Designing a minibinder against SecB from Myroides

The starting design is a 91-residue minibinder modelled against the target, the preprotein translocase subunit SecB from Myroides. Every structure here is computed, and each effect on binding is a prediction drawn from the modelled interface, with nothing measured.

Target sequence: MSKKKEQVKDFDLGYKVSRINTTKFSYNDLEEDFIKNLFENEENLKLILDVNIGISLEKSEIFFEINTSLSNKNTNENLILHTGKTTFSLQNLSSTFSKENEKFDLPDGLIVQLYALSYSHARALLSIELNRTAYKDIFYLPVIDPTTILNK

Starting binder: HIKISLDIIDITGGYVIINESIEMDFKEFKKLLNDDDNDEFKELFDELYEQLEEELEELEEKFKEEGIDDELIAFIKKILKIVFKQMFSGR

In silico complex, binder last:
């Protein structure tokens, strides 16, 4: 009885984070007052949010690369480029994600959680990279609410 | 004008890697995540979701040509739909 409770606790994770890192970062080294003025009016800014999603059934892994491109909308000059990557090892998902059983599915809520974690990781990673630039404390990726999708 | 696109990046390196890209004005992106309902925005979301469905049909054909299993294709399409909704559901 007690060992089953401990095993259920381990089973409830369903995944393990195996790596979190910035794989790409660059920024346009502009004058600080110009950057501050540019960000005061958000209509000056264009955001491209790319996601690279990698799936390996052999390794039982999924990764999300959150690519952020922020540019000056008026000039099309890039301001910030960043990629934050999170890799998950999928564990304790019995017959729902297995090469042997040819099962290629995860619960919707888990997928939402993995993406939301990856986005939050990229948000933090980018903030750390920006600390040494004139963009410090000026730009953050917005917070997202993963519970909205779960209302299917 | 907001645009969505899907691309296959790599099938041969032990991962299937797919890109999902959405371009928009930053002010509009923050409105998506923070503001109340907007009928015009809901119509835009529905239009973009229809574009996603068309991109998914094209992506599925490419996967079948590459010999990717139908169940894996269905799983990839599910992930892409969920991620798309998450990008627009910041509340």
């Amino acid at each position: 009885m007690s060992k089953k409770k401990e095993q259920v606790k381990d089973f409830d994770l369903g995944y393990k984070v195996s790596r979190i890192n910035t794989t790409k970062f660059s920024y346009n080294d502009l004058e600080e007052d110009f950057i501050k003025n540019l960000f005061e009016n958000e209509e000056n800014l264009k955001l491209i949010l790319d996601v690279n999603i990698g799936i390996s059934l052999e390794k039982s892994e999924i990764f999300f690369e959150i690519n952020t491109s922020l540019s000056n909308k008026n000039t099309n000059e890039n301001l910030i480029l960043h990629t934050g990557k999170t890799t998950f090892s999928l564990q304790n998902l019995s017959s729902t994600f297995s090469k042997e059983n040819e099962k290629f599915d995860l619960p919707d809520g888990l997928i939402v959680q993995l993406y939301a974690l990856s986005y939050s990781h990229a948000r933090a990673l980018l903030s750390i990279e920006l600390n040494r630039t004139a963009y410090k404390d000026i730009f953050y990726l917005p917070v997202i609410d993963p519970t909205t999708i779960l209302n299917k | 004008h907001i645009k969505i696109s899907l691309d296959i990046i790599d099938i041969t390196g032990g991962y299937v890697i797919i890109n999902e890209s959405i371009e928009m004005d930053f002010k509009e992106f923050k409105k998506l995540l923070n503001d109340d309902d907007n009928d015009e925005f809901k119509e835009l979301f529905d239009e973009l979701y229809e574009q996603l469905e068309e991109e998914l049909e094209e992506l599925e054909e490419k996967f079948k040509e590459e010999g990717i299993d139908d169940e894996l294709i269905a799983f990839i399409k599910k992930i892409l739909k969920i991620v798309f909704k998450q990008m627009f559901s910041g509340r």

The binder lays its second strand along a target strand, with backbone hydrogen bonds joining binder V16, I18, I20's starting counterpart E20, I22 and M24 to target I55, I53, V51, L49 and L47. At one end, binder F26 and F29 of the first helix sit against target L47, with F139 and P142 nearby. Alongside, the third helix lays binder F75, I79 and I82 on a nonpolar target surface that includes F104, L106 and I111. Each round mutates the baseline, meaning the best design so far.

In round 1, M24V/K85F is predicted to leave the binder neither more nor less potent, so the baseline stays. Valine keeps the backbone hydrogen bond to target L47, which needs no particular side chain, and phenylalanine rests on target I149 as the lysine does.

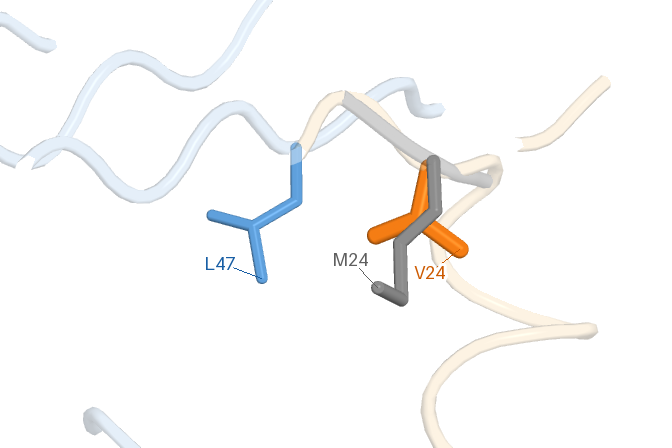
M24V beside target L47, with the old side chain gray, the new one orange and target residues blue. Only one of the repeated predictions is pictured each time, with dashes for its possible hydrogen bonds; some don't hold up in repeat predictions, and the text doesn't count them.

In round 2, S21K/I22L strengthens the predicted interaction and becomes the baseline. Serine hardly reaches the target, whereas lysine lies against target I48 and D50, and leucine keeps the backbone bond to L49. Binder N19 also settles against target D50, while binder I9 leaves target N52. A long, positive side chain plausibly suits a nonpolar residue next to an acid, though the two mutations are not tested apart.

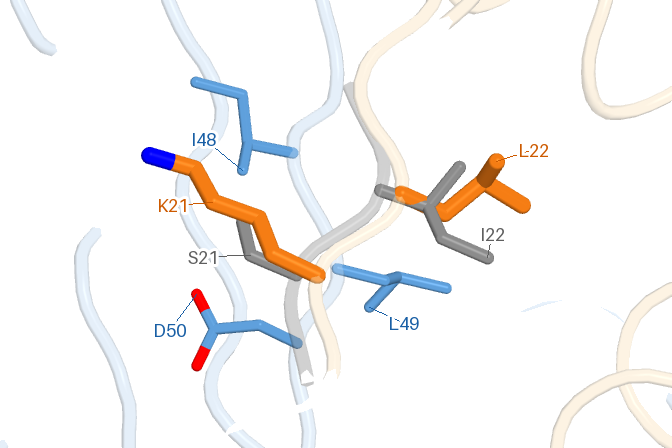
S21K/I22L with target I48, L49 and D50.

In round 3, D25P/I82T is predicted to perform worse than the baseline and is dropped. Proline gives up the salt bridge to target K73 and constrains the backbone at the strand's end. In the third helix, isoleucine covers target D108, I111 and V112, but the smaller, more polar threonine holds only I111. Either change could be responsible.

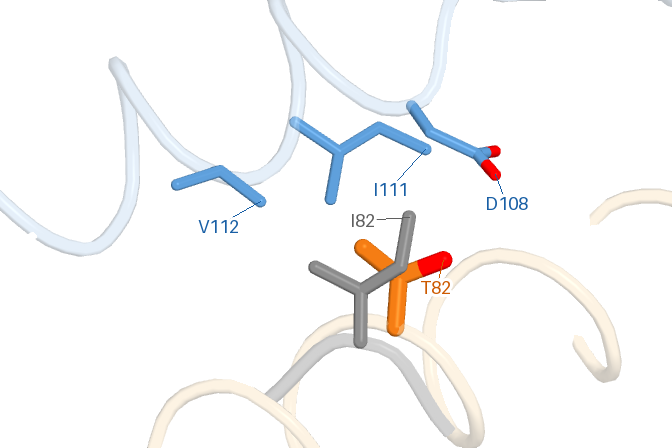
I82T with target D108, I111 and V112.

In round 4, I9V/Y15D leaves predicted potency about the same and is not kept. Position 9 only grazes target N52 with either residue. Tyrosine 15 spreads over target G54, I55, S56 and F63 and hydrogen-bonds to E61, while aspartate meets only S56. Its new hydrogen bond there may offset some losses, which include binder G14's bond to that same serine.

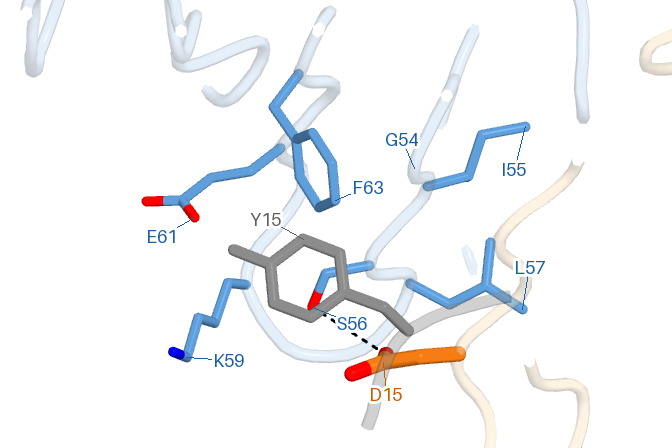
Y15D near target G54, I55, S56, E61 and F63.

In round 5, Y15D/D25T preserves the predicted interaction, and the baseline is unchanged. Aspartate 15 again trades the ring's broad contact for a hydrogen bond to target S56. Threonine 25 still touches target K73 but cannot form a salt bridge. That charge pair therefore looks dispensable, and its loss alone is an unlikely explanation for round 3.

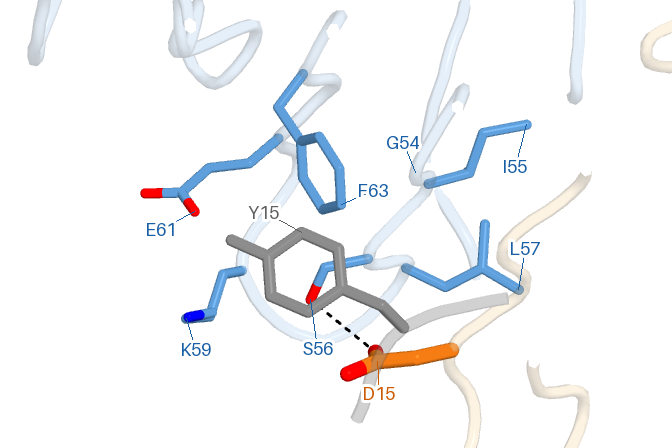
Y15D with target S56 and nearby I55, E61 and F63.

In round 6, D25F/D69V performs far worse than the baseline in the prediction and is discarded. Before mutation, binder D25 pairs with target K73 and binder D69 just brushes target F104. Both acids become hydrophobic, but the variant cannot be placed reliably on the target, so its contacts offer no explanation.

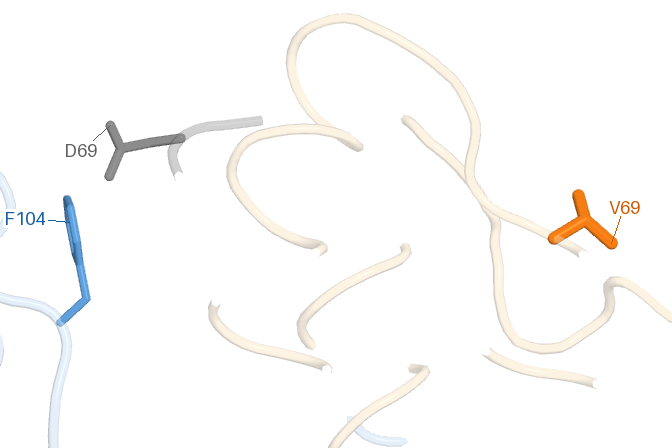
D69V near target F104, with the variant laid onto the earlier design's pose.

In round 7, E20Y/R91E renders the binder much less potent in the model and is set aside. Tyrosine keeps the backbone bond to target V51 and adds side-chain contact, yet binder N19 and K21 both lose their packing on target D50. The ring may disturb the neighbouring strand positions. Residue 91 remains only loosely near target V143 and D145, although placing an acid near D145 could also be unfavorable.

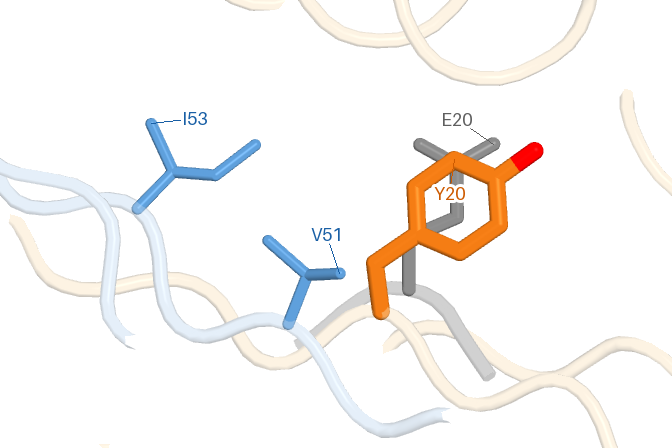
E20Y with target V51 and I53.

In round 8, F29L/D69E preserves the modelled interaction and is not adopted. Leucine reaches target L47 and P142 just as phenylalanine does, suggesting that this nonpolar patch does not require a ring. Glutamate 69 makes no lasting target contact, but the aspartate has little to give up.

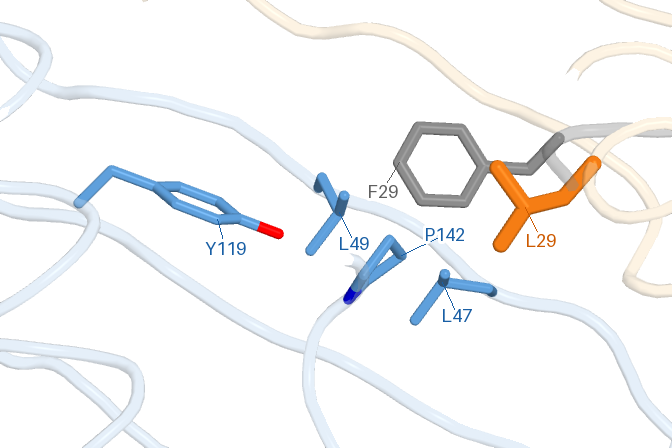
F29L near target L47, L49, Y119 and P142.

In round 9, E20I/F29Y is predicted to outperform the baseline and replaces it. Both positions keep their partners: the backbone of target V51 for isoleucine, and target L47 and P142 for tyrosine. Nearby, binder I18 now packs against target I53, and binder N19 hydrogen-bonds to the V51 backbone. Isoleucine favors strands and suits nonpolar neighbours, so it may seat this stretch better, but the tyrosine could contribute too.

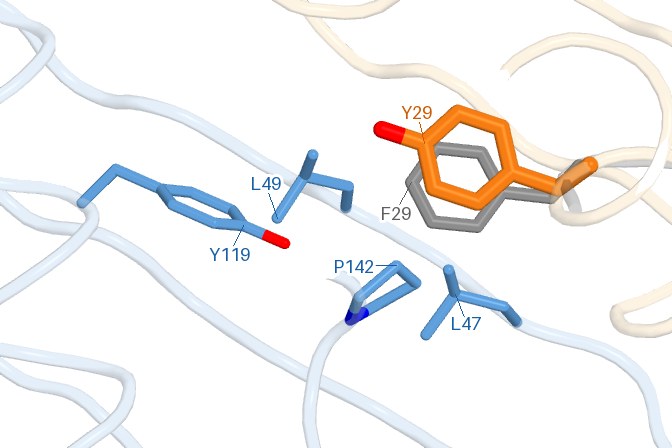
F29Y near target L47, L49, Y119 and P142.

In round 10, I17V/F26H lowers predicted potency and is dropped. Valine still meets target F63. Phenylalanine 26 fills a largely hydrophobic site formed by target L45, L47, L70, F139 and P142, with E42 alongside, and histidine loses L70 and P142. Its polar ring may suit the site poorly, though the valine cannot be cleared, since the strand also loses the I18 and N19 contacts just gained.

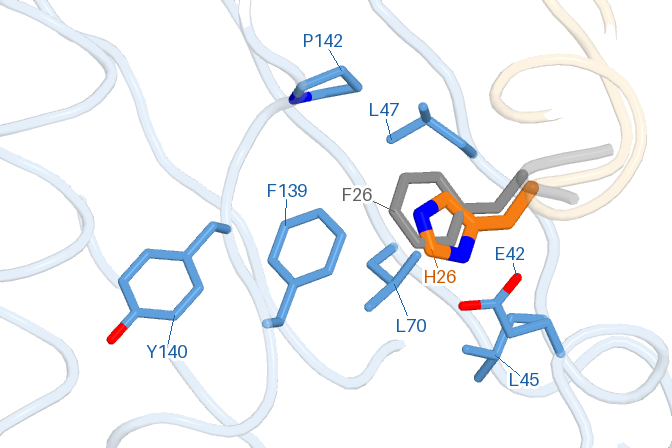
F26H with target E42, L45, L47, L70, F139 and P142.

In round 11, L22K/R91Y greatly weakens the predicted interaction and is discarded. Lysine keeps the backbone bond to target L49 but brings a charge to a nonpolar stretch, which may be costly. Tyrosine 91 lands on target P146, where arginine only skims D145. Meanwhile, binder I18 loses its packing on target I53, and binder F26 loses target L70. As in round 7, the strand and the tail change together, so the blame cannot be divided.

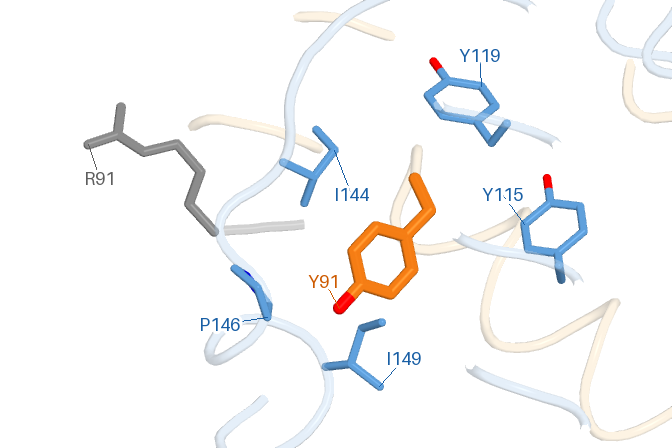
R91Y near target Y115, I144, P146 and I149, with the old binder laid onto the new pose.

In round 12, D69E/F75W is predicted to perform on par with the baseline, which stays. Residue 69 shifts from target F104 to F97. Tryptophan keeps target F97, F104 and L106, exchanging I55 and D105 for L93. This hydrophobic patch seems to accept a larger ring without rewarding it.

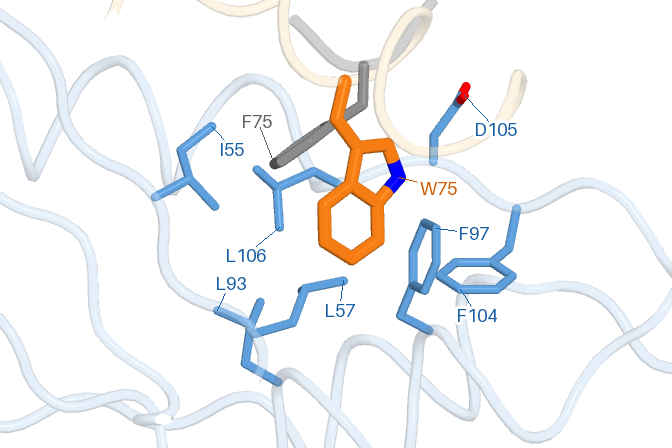
F75W with target I55, L93, F97, F104, D105 and L106.

In round 13, Y15W/N19S raises predicted potency and becomes the baseline. Tryptophan covers target G54, I55, S56 and F63, giving up tyrosine's contact with K59 and hydrogen bond to E61. Serine keeps asparagine's hydrogen bond to target D50 but not those to N52 and the V51 backbone. The broader ring might fit more snugly, but the contacts themselves do not explain the gain.

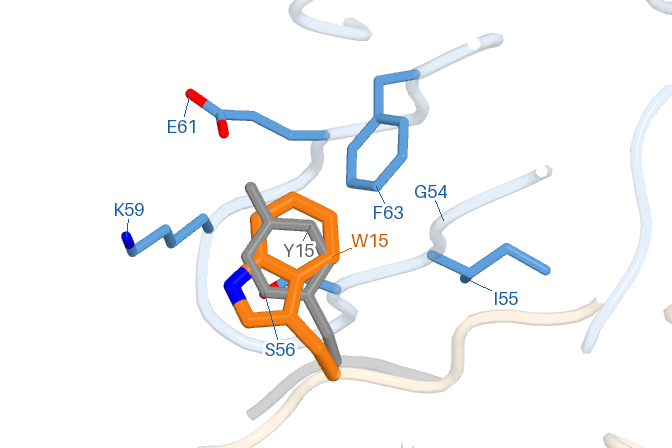
Y15W near target G54, I55, S56, K59, E61 and F63.

In round 14, I18V/L33V preserves the predicted interaction and is not carried forward. Valine 18 keeps the backbone bond to target I53 without the side-chain packing, and valine 33 largely withdraws from target P142. Neither packing contact appears essential, which cautions against leaning on the I18 contact to explain earlier rounds.

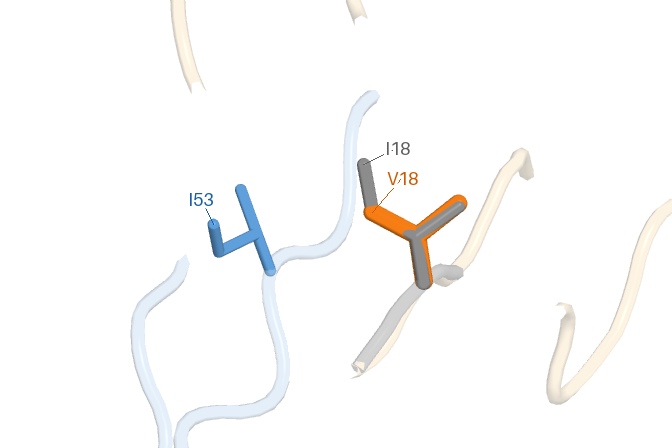
I18V beside target I53.

In round 15, F45R/I82E does worse than the baseline in the model and is dropped. Binder position 45 has no consistent target contact with either residue. Glutamate 82 keeps touching target I111 and V112 and finds backbone hydrogen bonds, but it puts a negative charge close to target D108. Repulsion is a plausible cause, consistent with round 3 in suggesting a preference for hydrophobic residues here. An effect of arginine 45 on the binder's own fold remains possible.

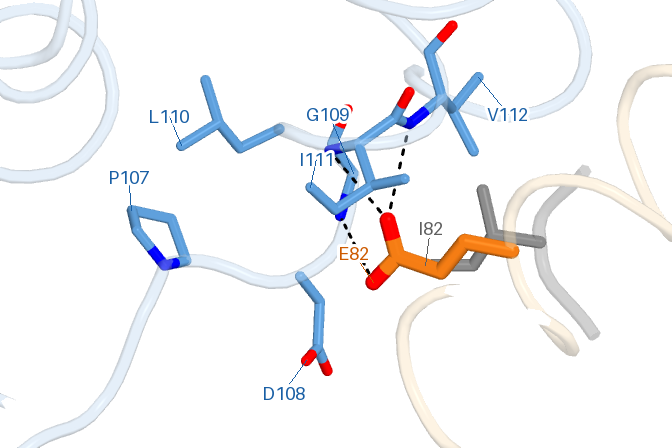
I82E with target D108, G109, I111 and V112.

In round 16, E71S/F75L makes the binder neither more nor less potent in the prediction, so the baseline holds. Serine keeps glutamate's contact with target F104 and adds F97. Leucine retains only target F104 and L106, and binder K78 loses its salt bridge to target D105. Together with round 12, this suggests that position 75 tolerates hydrophobic side chains of quite different sizes.

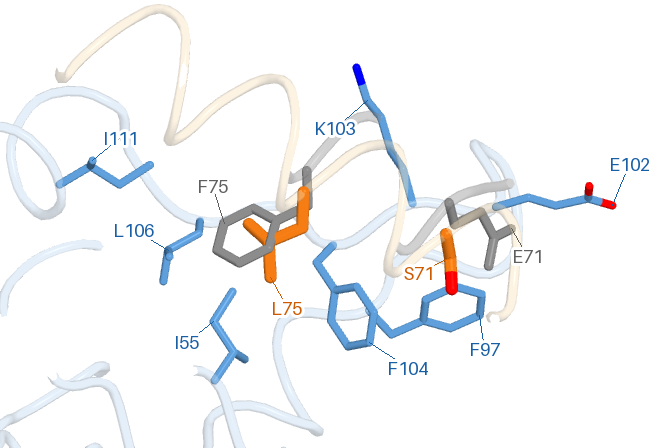
E71S/F75L near target I55, F97, F104 and L106.

In round 17, F26L/E71S preserves the modelled interaction and is not kept. Leucine holds target E42, L45 and F139 but loses L47, L70 and P142, while serine hydrogen-bonds to the backbone of target E102 and F104. Leucine gives up more packing than histidine does in round 10, so polarity may matter more than coverage at position 26, unless the accompanying mutations make the difference.

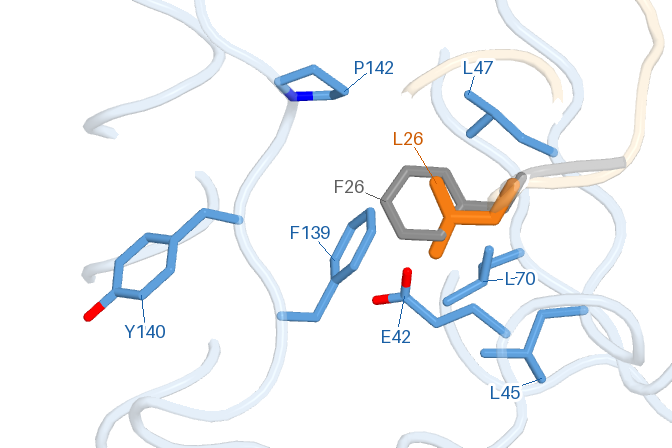
F26L near target E42, L45, L47, L70, F139 and P142.

In round 18, K27Y/I79Q is predicted to perform worse than the baseline and is dropped. Tyrosine stays against target E42 and E43 but forfeits lysine's salt bridge to E43. Isoleucine 79 spans target I53 and I111, whereas polar glutamine scarcely reaches I111, and binder F75 also loses target I55. The lost charge pair and the looser hydrophobic packing are both credible causes.

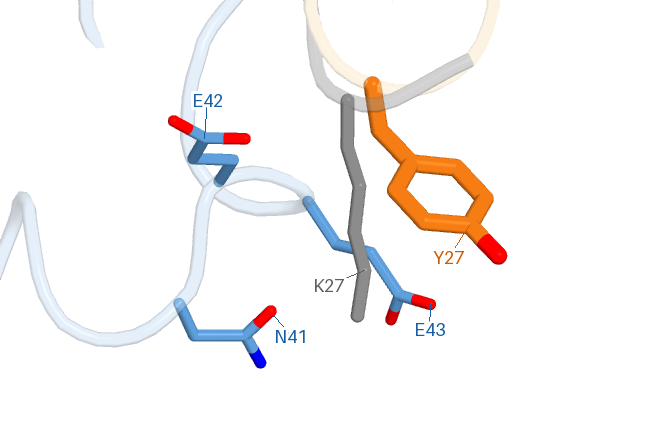
K27Y with target N41, E42 and E43.

The best design is the round 13 baseline, carrying Y15W/N19S/E20I/S21K/I22L/F29Y. It is predicted to bind far better than the start, with a confidently modelled interface.

Final binder: HIKISLDIIDITGGWVIISIKLEMDFKEYKKLLNDDDNDEFKELFDELYEQLEEELEELEEKFKEEGIDDELIAFIKKILKIVFKQMFSGR

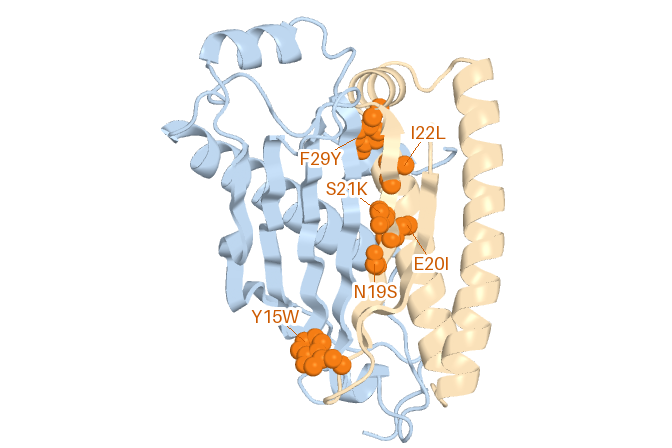
The final complex, with the target pale blue, the binder pale orange and side chains that differ from the start as orange spheres.

The predictions favor a binder that pairs its backbone with the target strand from L47 to I55, using binder positions 16, 18, 20, 22 and 24. Aliphatic residues suit positions 18, 20 and 22, while tyrosine at 20 and lysine at 22 each belong to a much poorer variant. Between them, the favored design offers serine 19 and lysine 21 to target D50, and tryptophan 15 covers the strand's end near target F63, although that spot also tolerates aspartate in place of tyrosine.

On either side, the predictions favor hydrophobic packing: phenylalanine or leucine at binder 26 by target L45 and F139, a ring or leucine at 29 by target L47 and P142, a sizeable nonpolar residue at 75 by target F104 and L106, and isoleucines at 79 and 82 against target I111. Polar residues at 26, 79 and 82 are best avoided, especially an acid near target D108. It is also prudent to keep K27 and R91, and to avoid proline or phenylalanine at 25. Because every mutation comes paired with another, these single-position preferences remain inferences.